The target is an acyl-CoA thioesterase from Alphaproteobacteria.

Target sequence: MNNVVHYKLFDTAINSWLIEAGLLDPLNGSVIGLVVETGCRYHAEAAFPDRITAGIAVERLGGSSVTYEIGLYRNDAQTAFADGRFVHVYVDKASRRPVALPGPWREKLAEICQ

Starting antibody Fv, with heavy (HC) and light (LC) chains each numbered sequentially: VH: QVQLQQSGAELVKPGASVKLSCKASGYTFTDHEIYWVKQRPGQGLEWIGEIHPFEGGTNFNEKFKSKATLTVDKSSSTAYMQLSSLTSEDSAVYYCTRDNSYTYWGQGTLVTVSA VL: DIQMTQSPASLSVSVGETVTITCRASENVGKLLAWYQQKQGKSPQLLVYAASKLADGVPSRFSGSGSGTQYSLKINSLQSEDFGSYYCQHYYKLPYTFGGGTKLEIK

Computed backbone of the complex, before any changes:
Amino acid sequence: MNNVVHYKLFDTAINSWLIEAGLLDPLNGSVIGLVVETGCRYHAEAAFPDRITAGIAVERLGGSSVTYEIGLYRNDAQTAFADGRFVHVYVDKASRRPVALPGPWREKLAEICQ
Amino acid sequence: QVQLQQSGAELVKPGASVKLSCKASGYTFTDHEIYWVKQRPGQGLEWIGEIHPFEGGTNFNEKFKSKATLTVDKSSSTAYMQLSSLTSEDSAVYYCTRDNSYTYWGQGTLVTVSA
Amino acid sequence: DIQMTQSPASLSVSVGETVTITCRASENVGKLLAWYQQKQGKSPQLLVYAASKLADGVPSRFSGSGSGTQYSLKINSLQSEDFGSYYCQHYYKLPYTFGGGTKLEIK
């Protein structure tokens, strides 16, 4: 599995969590996350037909930015085969200017701060 | 090591403008917001506003929106705050900080507005 | 704006005592609350974030607690280097306001 596939899985995990938490609306919302920095480490390979799940945590909660920590797990493994660190800056979709995260966003993200 | 090095003290006349600098080192400048904080002598702290160096976007305390202008120069990893139409109420120490948790603070820049 | 009311405004104590400083927010700040220490002539330094999490390098005699609108900073077995001013701040929504401060002095 190459770096592009891993980064797509990390990005999907973050955005899915935000959508499920009611914080991000990709179709109708005015806020999107821009990736500023990424990094990941690979410990083992995953291959078809492996089932892949993601664990997400917040490492740092900034004014308009969040640093996420993501672990990827294959099947029922308790040890991540890959982990990643992503810095997102949240911006207004139309203007592309950073926006301060609203209080409810910040409170919800703080629940997964480690 | 993360450092925020601020420009030196300023003595300015009422009605003038001043531009303060905050040079960042020891981290990726575009990854973190820079915040500005005001402290008048013997008084508490006031959050002025923030700038994210990635796209230059800003958010302000409304109290300071017409007073302060925030900019960055990515090539020098430096943030700037310009204060305009200075009055004696603007005499204070001004700090730059990184992130909303304020983990790293500059040493402060004293601005004295005197006739 | 969320108003942060900090008490007491000043406190005179001896080394070895335990002190508690409180901070009341005018509305819920969701544990998005920090505590800072400022020694005379120095920049503020982060002690606690997220209401209860100790910043790196901060001694374990400091602890933060609280939720909703009520928060406190506790200093156990006070040391001579702990004298100075203390500020709370919320970072729940703009503007990120500070409490009025607590000056901690040697008795």

Every structure here, and every gain, loss or neutral effect, is computed rather than measured.

The first variant combines HC Thr58 to Ala in CDR-H2 with LC Lys93 to Glu in CDR-L3, and is predicted to stabilize the complex. The two positions offer little explanation: HC 58 has no steady contact before or after, and LC 93 only grazes target Gly103. Elsewhere, HC His32 gains a hydrogen bond to target Arg60 and HC Glu55 settles against target Pro98, while HC Asn100 loses a hydrogen bond to the backbone of target Leu61. This variant becomes the reference.

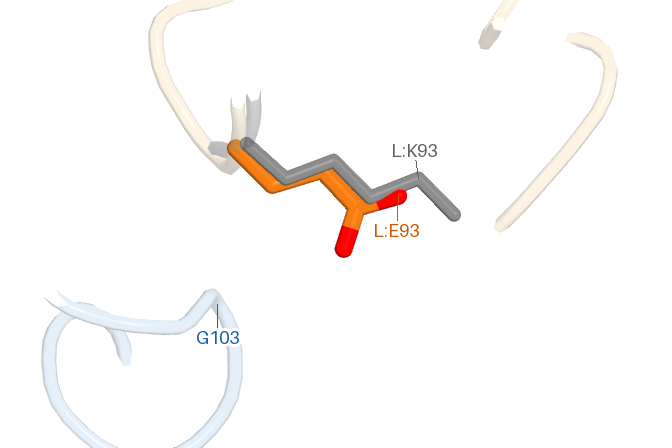
LC Lys93 to Glu beside target Gly103, with the old side chain in gray, the new one in orange and target residues in blue. Throughout, dashed lines are the polar contacts of just the one model drawn; some don't hold up in repeat predictions, and the text doesn't count them.

With HC Asp99 to Gly in CDR-H3 and LC Leu94 to Pro in CDR-L3, the antibody is less likely to bind, by the model. Proline rests on target Ala100 as leucine did, but glycine gives up a light contact with target Arg60. Removing an acid near that arginine may be costly, as may altering the flexibility of two loops. The reference stands.

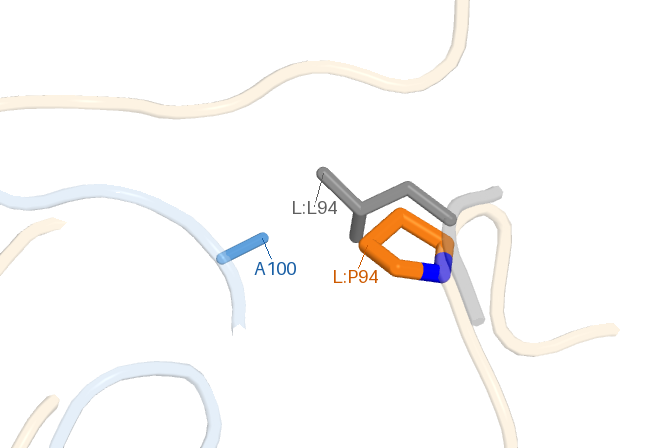
LC Leu94 to Pro, with target Ala100.

HC Asp31 to Ser and HC Glu33 to Asp, both in CDR-H1, join LC Leu94 to Lys in a variant predicted to destabilize the complex. Serine replaces a like-charge encounter with target Glu37 by a hydrogen bond, which looks helpful, and lysine keeps the contact with target Ala100. The shorter acid at HC 33, however, loses the salt bridge to target Arg60, the packing on Gly62 and Gly63, and a hydrogen bond to the Ser65 backbone. Insufficient reach is a plausible cause, and none of the three is kept.

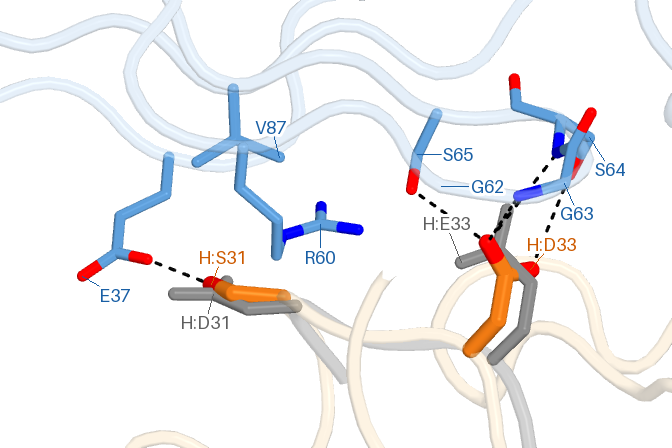
HC Glu33 to Asp and HC Asp31 to Ser, with target Glu37, Arg60, Val87 and the stretch from Gly62 to Ser65.

Next come HC Thr28 to Ser and HC Thr30 to Ser in CDR-H1, with LC Tyr92 to Met in CDR-L3. By the model, binding becomes less likely. The serines skim target Glu37 and Val36 just as the threonines did. Methionine still lies against target Gly103 and Glu107, but the backbone hydrogen bond to target Arg106 disappears, so the tyrosine ring may help hold this loop in place.

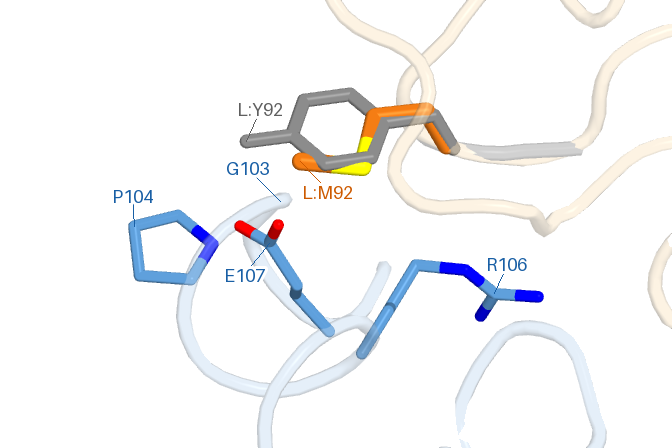
LC Tyr92 to Met, with target Gly103, Pro104, Arg106 and Glu107.

Pairing HC Phe54 to Tyr in CDR-H2 with LC Leu32 to Ile in CDR-L1 leaves predicted stability about the same. Tyrosine keeps target Val36 but loses Leu34, while isoleucine keeps target Arg106 and adds Glu107. These conservative substitutions seem tolerated, and the reference is unchanged.

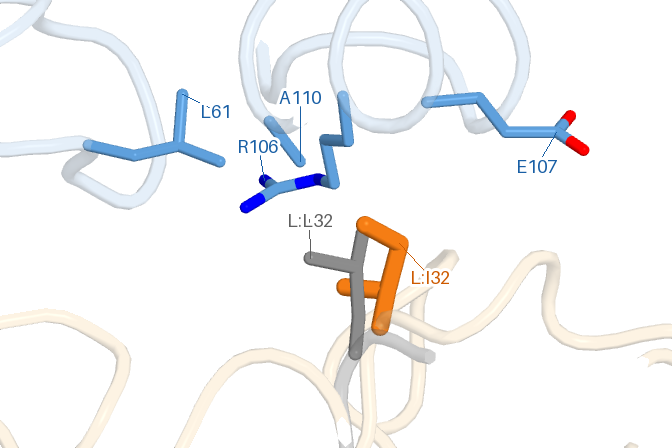
LC Leu32 to Ile, with target Leu61, Arg106, Glu107 and Ala110.

A variant carrying HC Tyr35 to Trp in CDR-H1, LC Leu32 to Ala and LC Tyr92 to Asn is far less likely to bind, by the model. It has no reliable placement on the target, so only the old contacts can guide us. HC Tyr35 hydrogen-bonds to the backbone of target Gly63, and both LC residues engage target Arg106. Shrinking those two together may strip too much support from around the arginine.

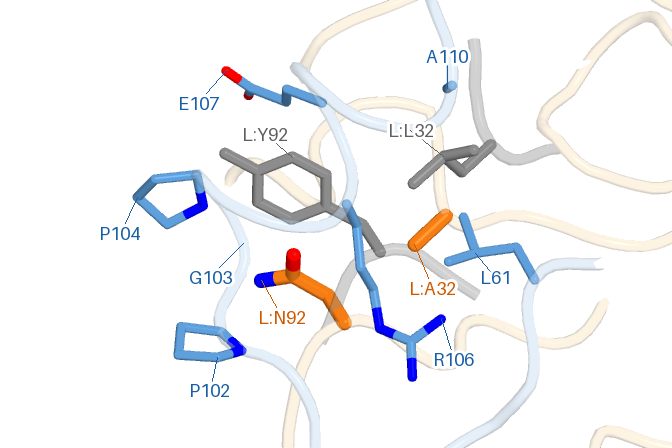
LC Tyr92 to Asn and LC Leu32 to Ala, with target residues including Gly103, Arg106 and Glu107.

HC Asp31 to Arg, HC Asn100 to Gly in CDR-H3 and LC Leu32 to Phe together are predicted to destabilize the complex. Arginine might seem a natural partner for target Glu37, but HC 31 also sits by target Arg60. Meanwhile, glycine removes a side chain that touches target Gly62 and hydrogen-bonds to Arg106, and phenylalanine brings more bulk to that same arginine. The binding geometry is too uncertain to tell which matters.

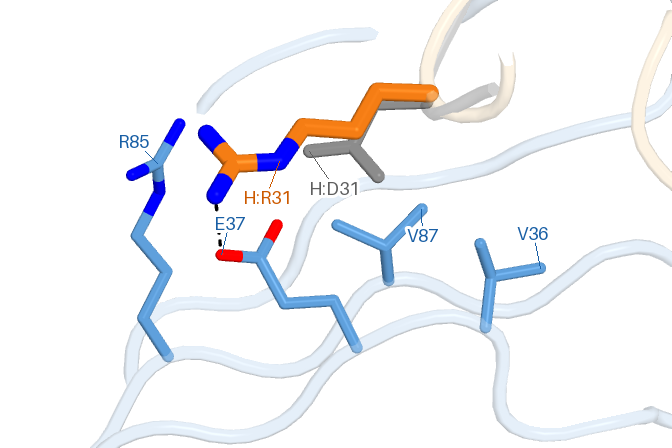
HC Asp31 to Arg, with target Val36, Glu37, Arg85 and Val87.

Combining HC Phe54 to Leu and HC Asn59 to Ser in CDR-H2 with LC Leu32 to Ala is predicted to destabilize the complex severely. In the reference, HC Phe54 covers target Leu34 and Val36, HC Asn59 brushes target Pro98 through Ala100, and LC Leu32 leans on target Arg106. All three replacements are smaller, which suggests lost packing, although no dependable structure emerges to confirm it.

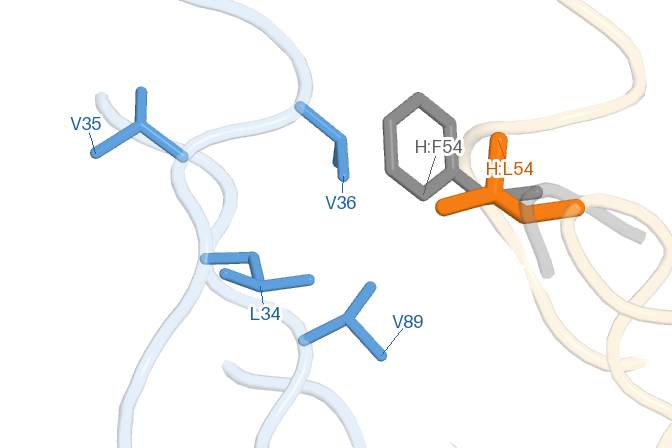
HC Phe54 to Leu, with target Leu34, Val35, Val36 and Val89.

The next variant has HC Tyr35 to Leu, HC Asn59 to Ile and LC Leu32 to Phe. The model makes it much less likely to bind and cannot place it with confidence. Leucine has no hydroxyl to offer the backbone of target Gly63, and isoleucine removes a polar group at HC 59. Phenylalanine at LC 32 has now appeared in two setbacks, though never alone.

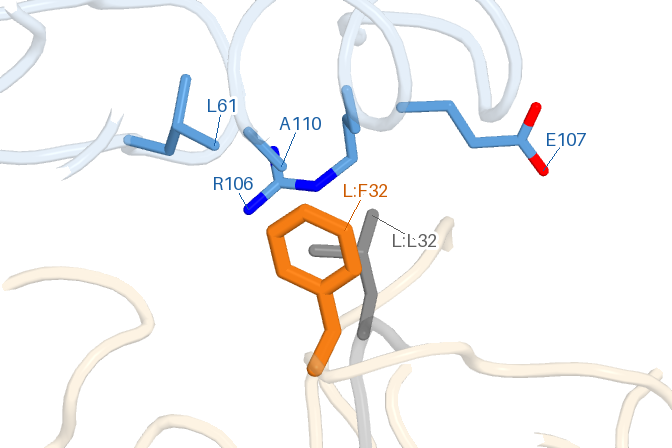
LC Leu32 to Phe, with target Leu61, Arg106, Glu107 and Ala110.

HC Tyr35 to Trp, along with LC Tyr91 to Trp and LC Leu94 to Phe in CDR-L3, has little effect on the modelled likelihood of binding. LC 91 keeps its backbone hydrogen bond to target Arg106, and LC 94 stays on target Ala100. HC 35 loses its hydrogen bond to target Gly63, and HC Glu33 its salt bridge to target Arg60, but added packing elsewhere on Gly63, Arg60 and Arg106 may compensate. Neither bond is indispensable in this setting. The reference stays.

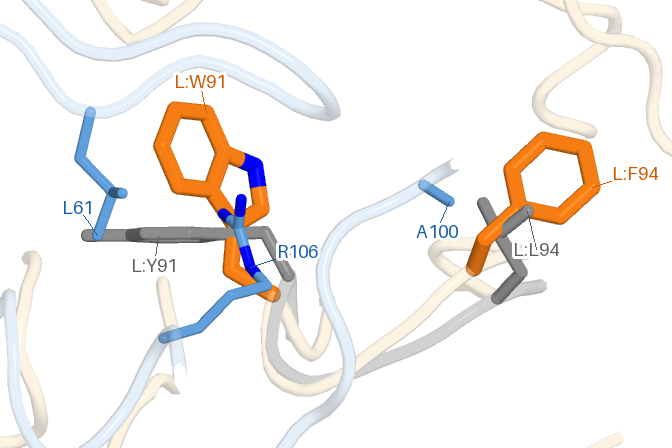
LC Tyr91 to Trp and LC Leu94 to Phe, with target Leu61, Ala100 and Arg106.

When HC Asn59 to Gly, LC Leu32 to Met and LC Leu94 to Phe come together, the prediction is a less stable complex. Its contacts cannot be read reliably. Phenylalanine at LC 94 was just tolerated, so suspicion leans toward the missing side chain near target Pro98 or the more flexible one against target Arg106.

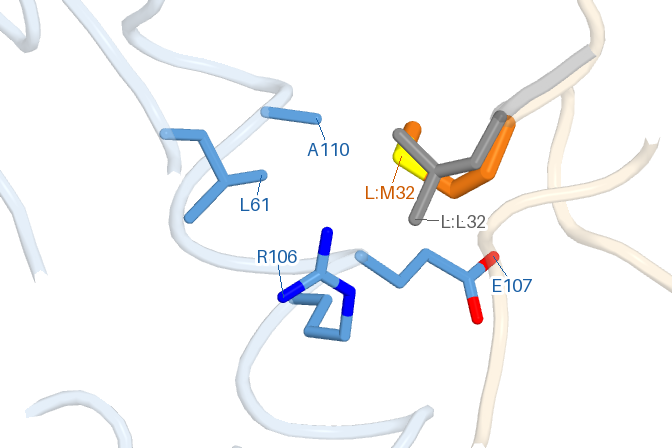
LC Leu32 to Met, laid onto the reference pose, with target Leu61, Arg106, Glu107 and Ala110.

HC Tyr35 to Asn, HC Phe54 to Leu and, in CDR-L3, LC Tyr96 to Arg make binding far less likely, by the model. No trustworthy pose results. Asparagine may be too short to reach target Gly63, and leucine again removes the ring over target Leu34 and Val36. LC Tyr96 lies at the edge of target Arg106, where a second positive charge could be repelled.

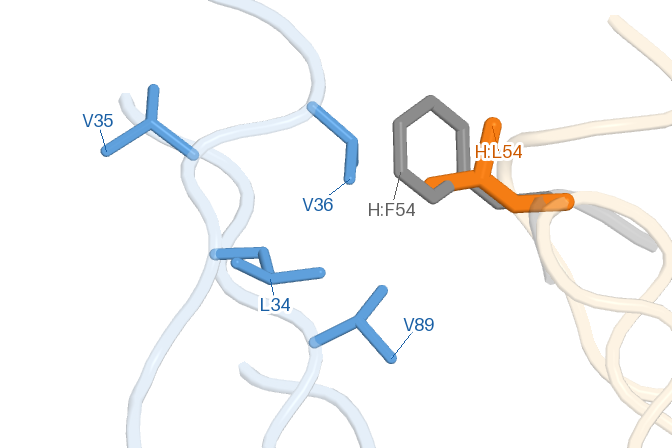
HC Phe54 to Leu, with target Leu34, Val35, Val36 and Val89.

For HC Glu33 to Gln, LC Asn28 to Asp in CDR-L1 and LC Tyr92 to Trp, the predicted destabilization is large. The arrangement of the complex becomes uncertain, but the old contacts suggest two electrostatic problems. Glutamine has glutamate's length without the charge that pairs with target Arg60, and aspartate puts an acid where LC Asn28 hydrogen-bonds to target Glu107. The larger ring over target Gly103 could also contribute.

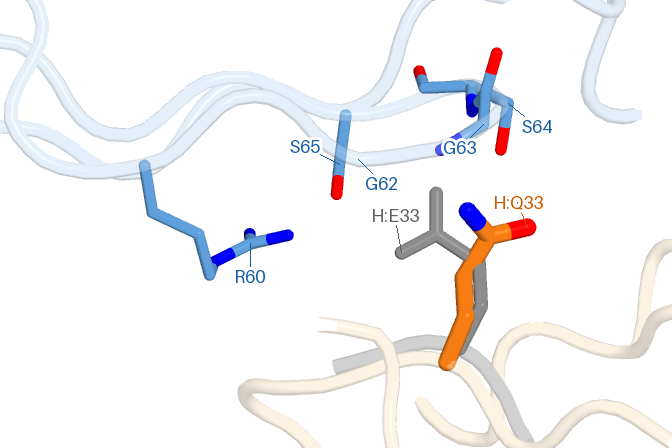
HC Glu33 to Gln, laid onto the reference pose, with target Arg60 and Gly62 through Ser65.

A variant with HC His32 to Gln in CDR-H1, plus HC Glu50 to Thr and HC Ala58 to Trp in CDR-H2, is about as likely to bind as the reference, by the model. Glutamine packs against target Arg60 without histidine's hydrogen bond. Threonine drops faint contacts with target Gly63, Ser64 and Ala100, and tryptophan only brushes target Arg97. The changes appear minor, and none is carried forward.

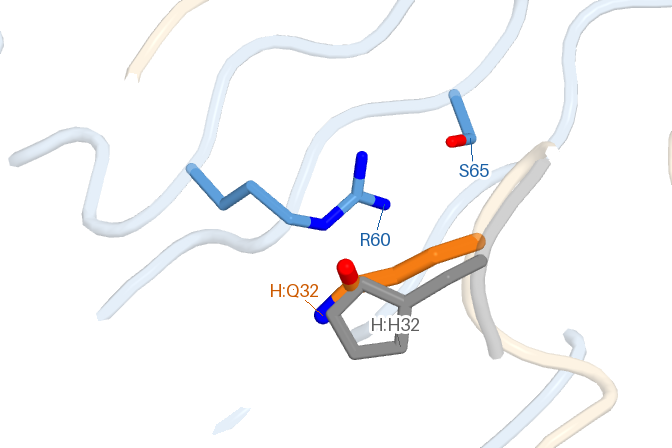
HC His32 to Gln, with target Arg60 and Ser65.

HC His32 to Tyr, HC Glu55 to Val in CDR-H2 and LC Tyr96 to Phe are together predicted to stabilize the complex. Tyrosine stays against target Arg60 and trades the hydrogen bond there for one to target Arg85. Valine loses target Leu34 but gives Pro98 a nonpolar neighbor in place of an acid. Phenylalanine, lacking the hydroxyl, packs on target Gly63 and Arg106, which LC Tyr96 only grazed. Any of these could help, and all three enter the new reference.

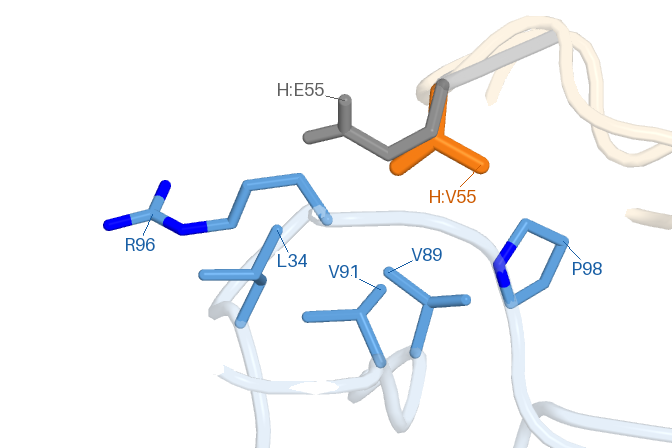
HC Glu55 to Val, with target Leu34, Val89, Val91, Arg96 and Pro98.

Adding HC Asn59 to Asp and LC Tyr92 to Trp lowers the modelled likelihood of binding. Aspartate keeps the same faint contacts with target Pro98 and Ala100, now with a charge beside these nonpolar residues. Tryptophan gains target Pro104 but, like methionine earlier, loses the backbone hydrogen bond to target Arg106. Wider coverage may not make up for that bond, and the pair is dropped.

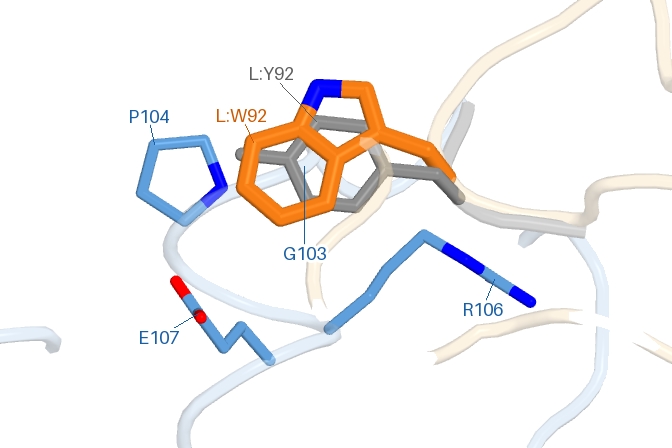
LC Tyr92 to Trp, with target Gly103, Pro104, Arg106 and Glu107.

With HC Asp31 to Ser, HC His52 to Leu in CDR-H2 and HC Ser101 to Lys in CDR-H3, the antibody is more likely to bind, by the model. Serine gives up a salt bridge to target Arg85 but again swaps repulsion from Glu37 for a hydrogen bond, this time with HC Glu33 intact. Leucine extends histidine's contact with target Val89 to Ser64 and Pro98, apparently a better fit for this largely nonpolar patch. Lysine only just reaches target Glu59 and Gln114. HC Asn59 also gains a hydrogen bond to target Ser64, as HC Glu33 loses one to it. This becomes the reference.

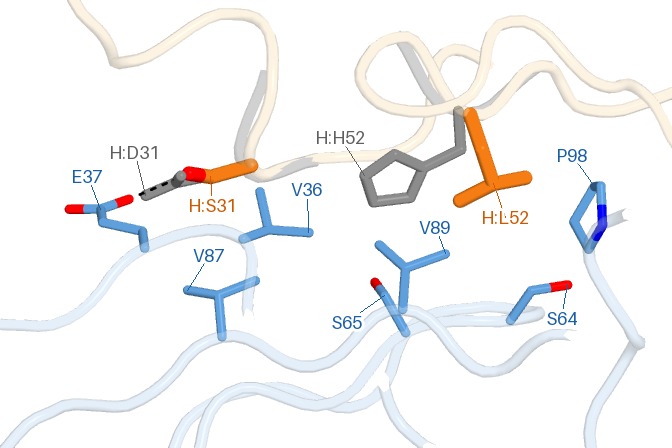
HC Asp31 to Ser and HC His52 to Leu, with target residues including Glu37, Ser64, Val87, Val89 and Pro98.

HC Ser31 to Phe, HC Leu52 to His and HC Asn100 to Gly yield a complex predicted to be less stable. Phenylalanine adds packing on target Val36 but cannot hydrogen-bond to Glu37. Histidine retreats to target Val89 alone, and glycine exchanges a slight touch on target Leu61 for one on Arg60. The result fits the idea that serine and leucine suit their sites, without separating their contributions.

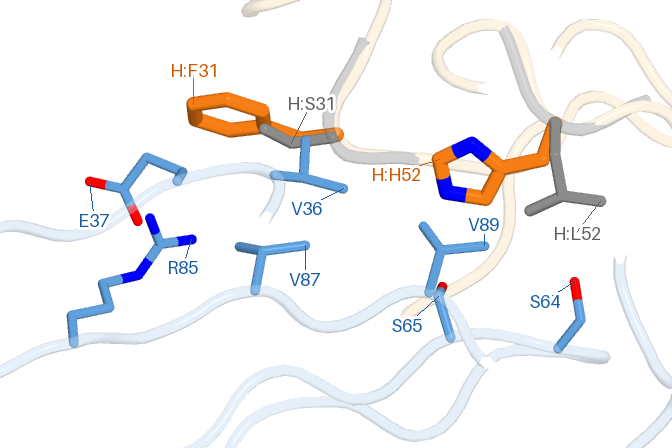
HC Ser31 to Phe and HC Leu52 to His, with target residues including Val36, Glu37, Ser64, Val87 and Val89.

The best design is therefore the standing reference, which has a confidently modelled interface and is far more likely to bind than the starting antibody, by the model. It carries HC Ser31, Tyr32, Leu52, Val55, Ala58 and Lys101, with LC Glu93 and Phe96.

Final sequence: VH: QVQLQQSGAELVKPGASVKLSCKASGYTFTSYEIYWVKQRPGQGLEWIGEILPFVGGANFNEKFKSKATLTVDKSSSTAYMQLSSLTSEDSAVYYCTRDNKYTYWGQGTLVTVSA VL: DIQMTQSPASLSVSVGETVTITCRASENVGKLLAWYQQKQGKSPQLLVYAASKLADGVPSRFSGSGSGTQYSLKINSLQSEDFGSYYCQHYYELPFTFGGGTKLEIK

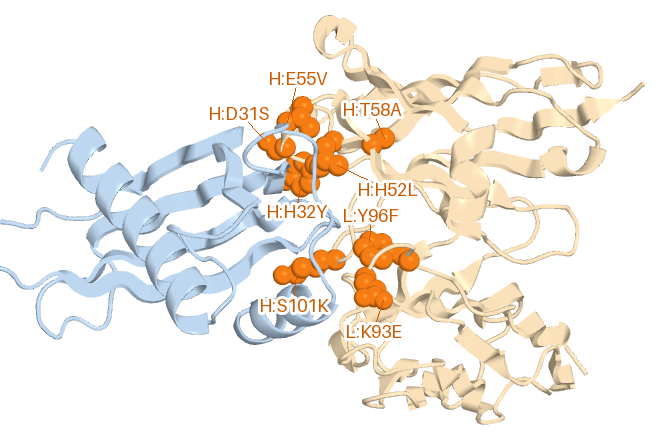
The final complex, with the target in pale blue, the antibody in pale orange and the side chains that differ from the start as orange spheres.

Since substitutions always came in groups, this target's preferences are inferences. Around target Arg60 and the Gly62 to Ser65 stretch, the predictions favor a long acid, Glu at HC 33, supported by Asp at HC 99 and aromatic residues at HC 32 and HC 35. Beside target Glu37, they favor a small, neutral hydrogen-bonding residue at HC 31. The patch formed by target Val36, Val89 and Pro98 is best met by nonpolar side chains at HC 52 and HC 55 and an aromatic ring at HC 54. Around target Gly103, Arg106 and Glu107, the preference is for Leu or Ile at LC 32, Tyr at LC 92 and Phe at LC 96, with backbone hydrogen bonds from LC 91 and LC 92 to the arginine.

The predictions argue against shortening or neutralizing HC Glu33, removing the rings at HC 35 or HC 54, replacing HC Asn59 or LC Tyr92, and putting glycine at HC 99 or HC 100. They also suggest avoiding like charges next to target Glu37, Arg106 and Glu107.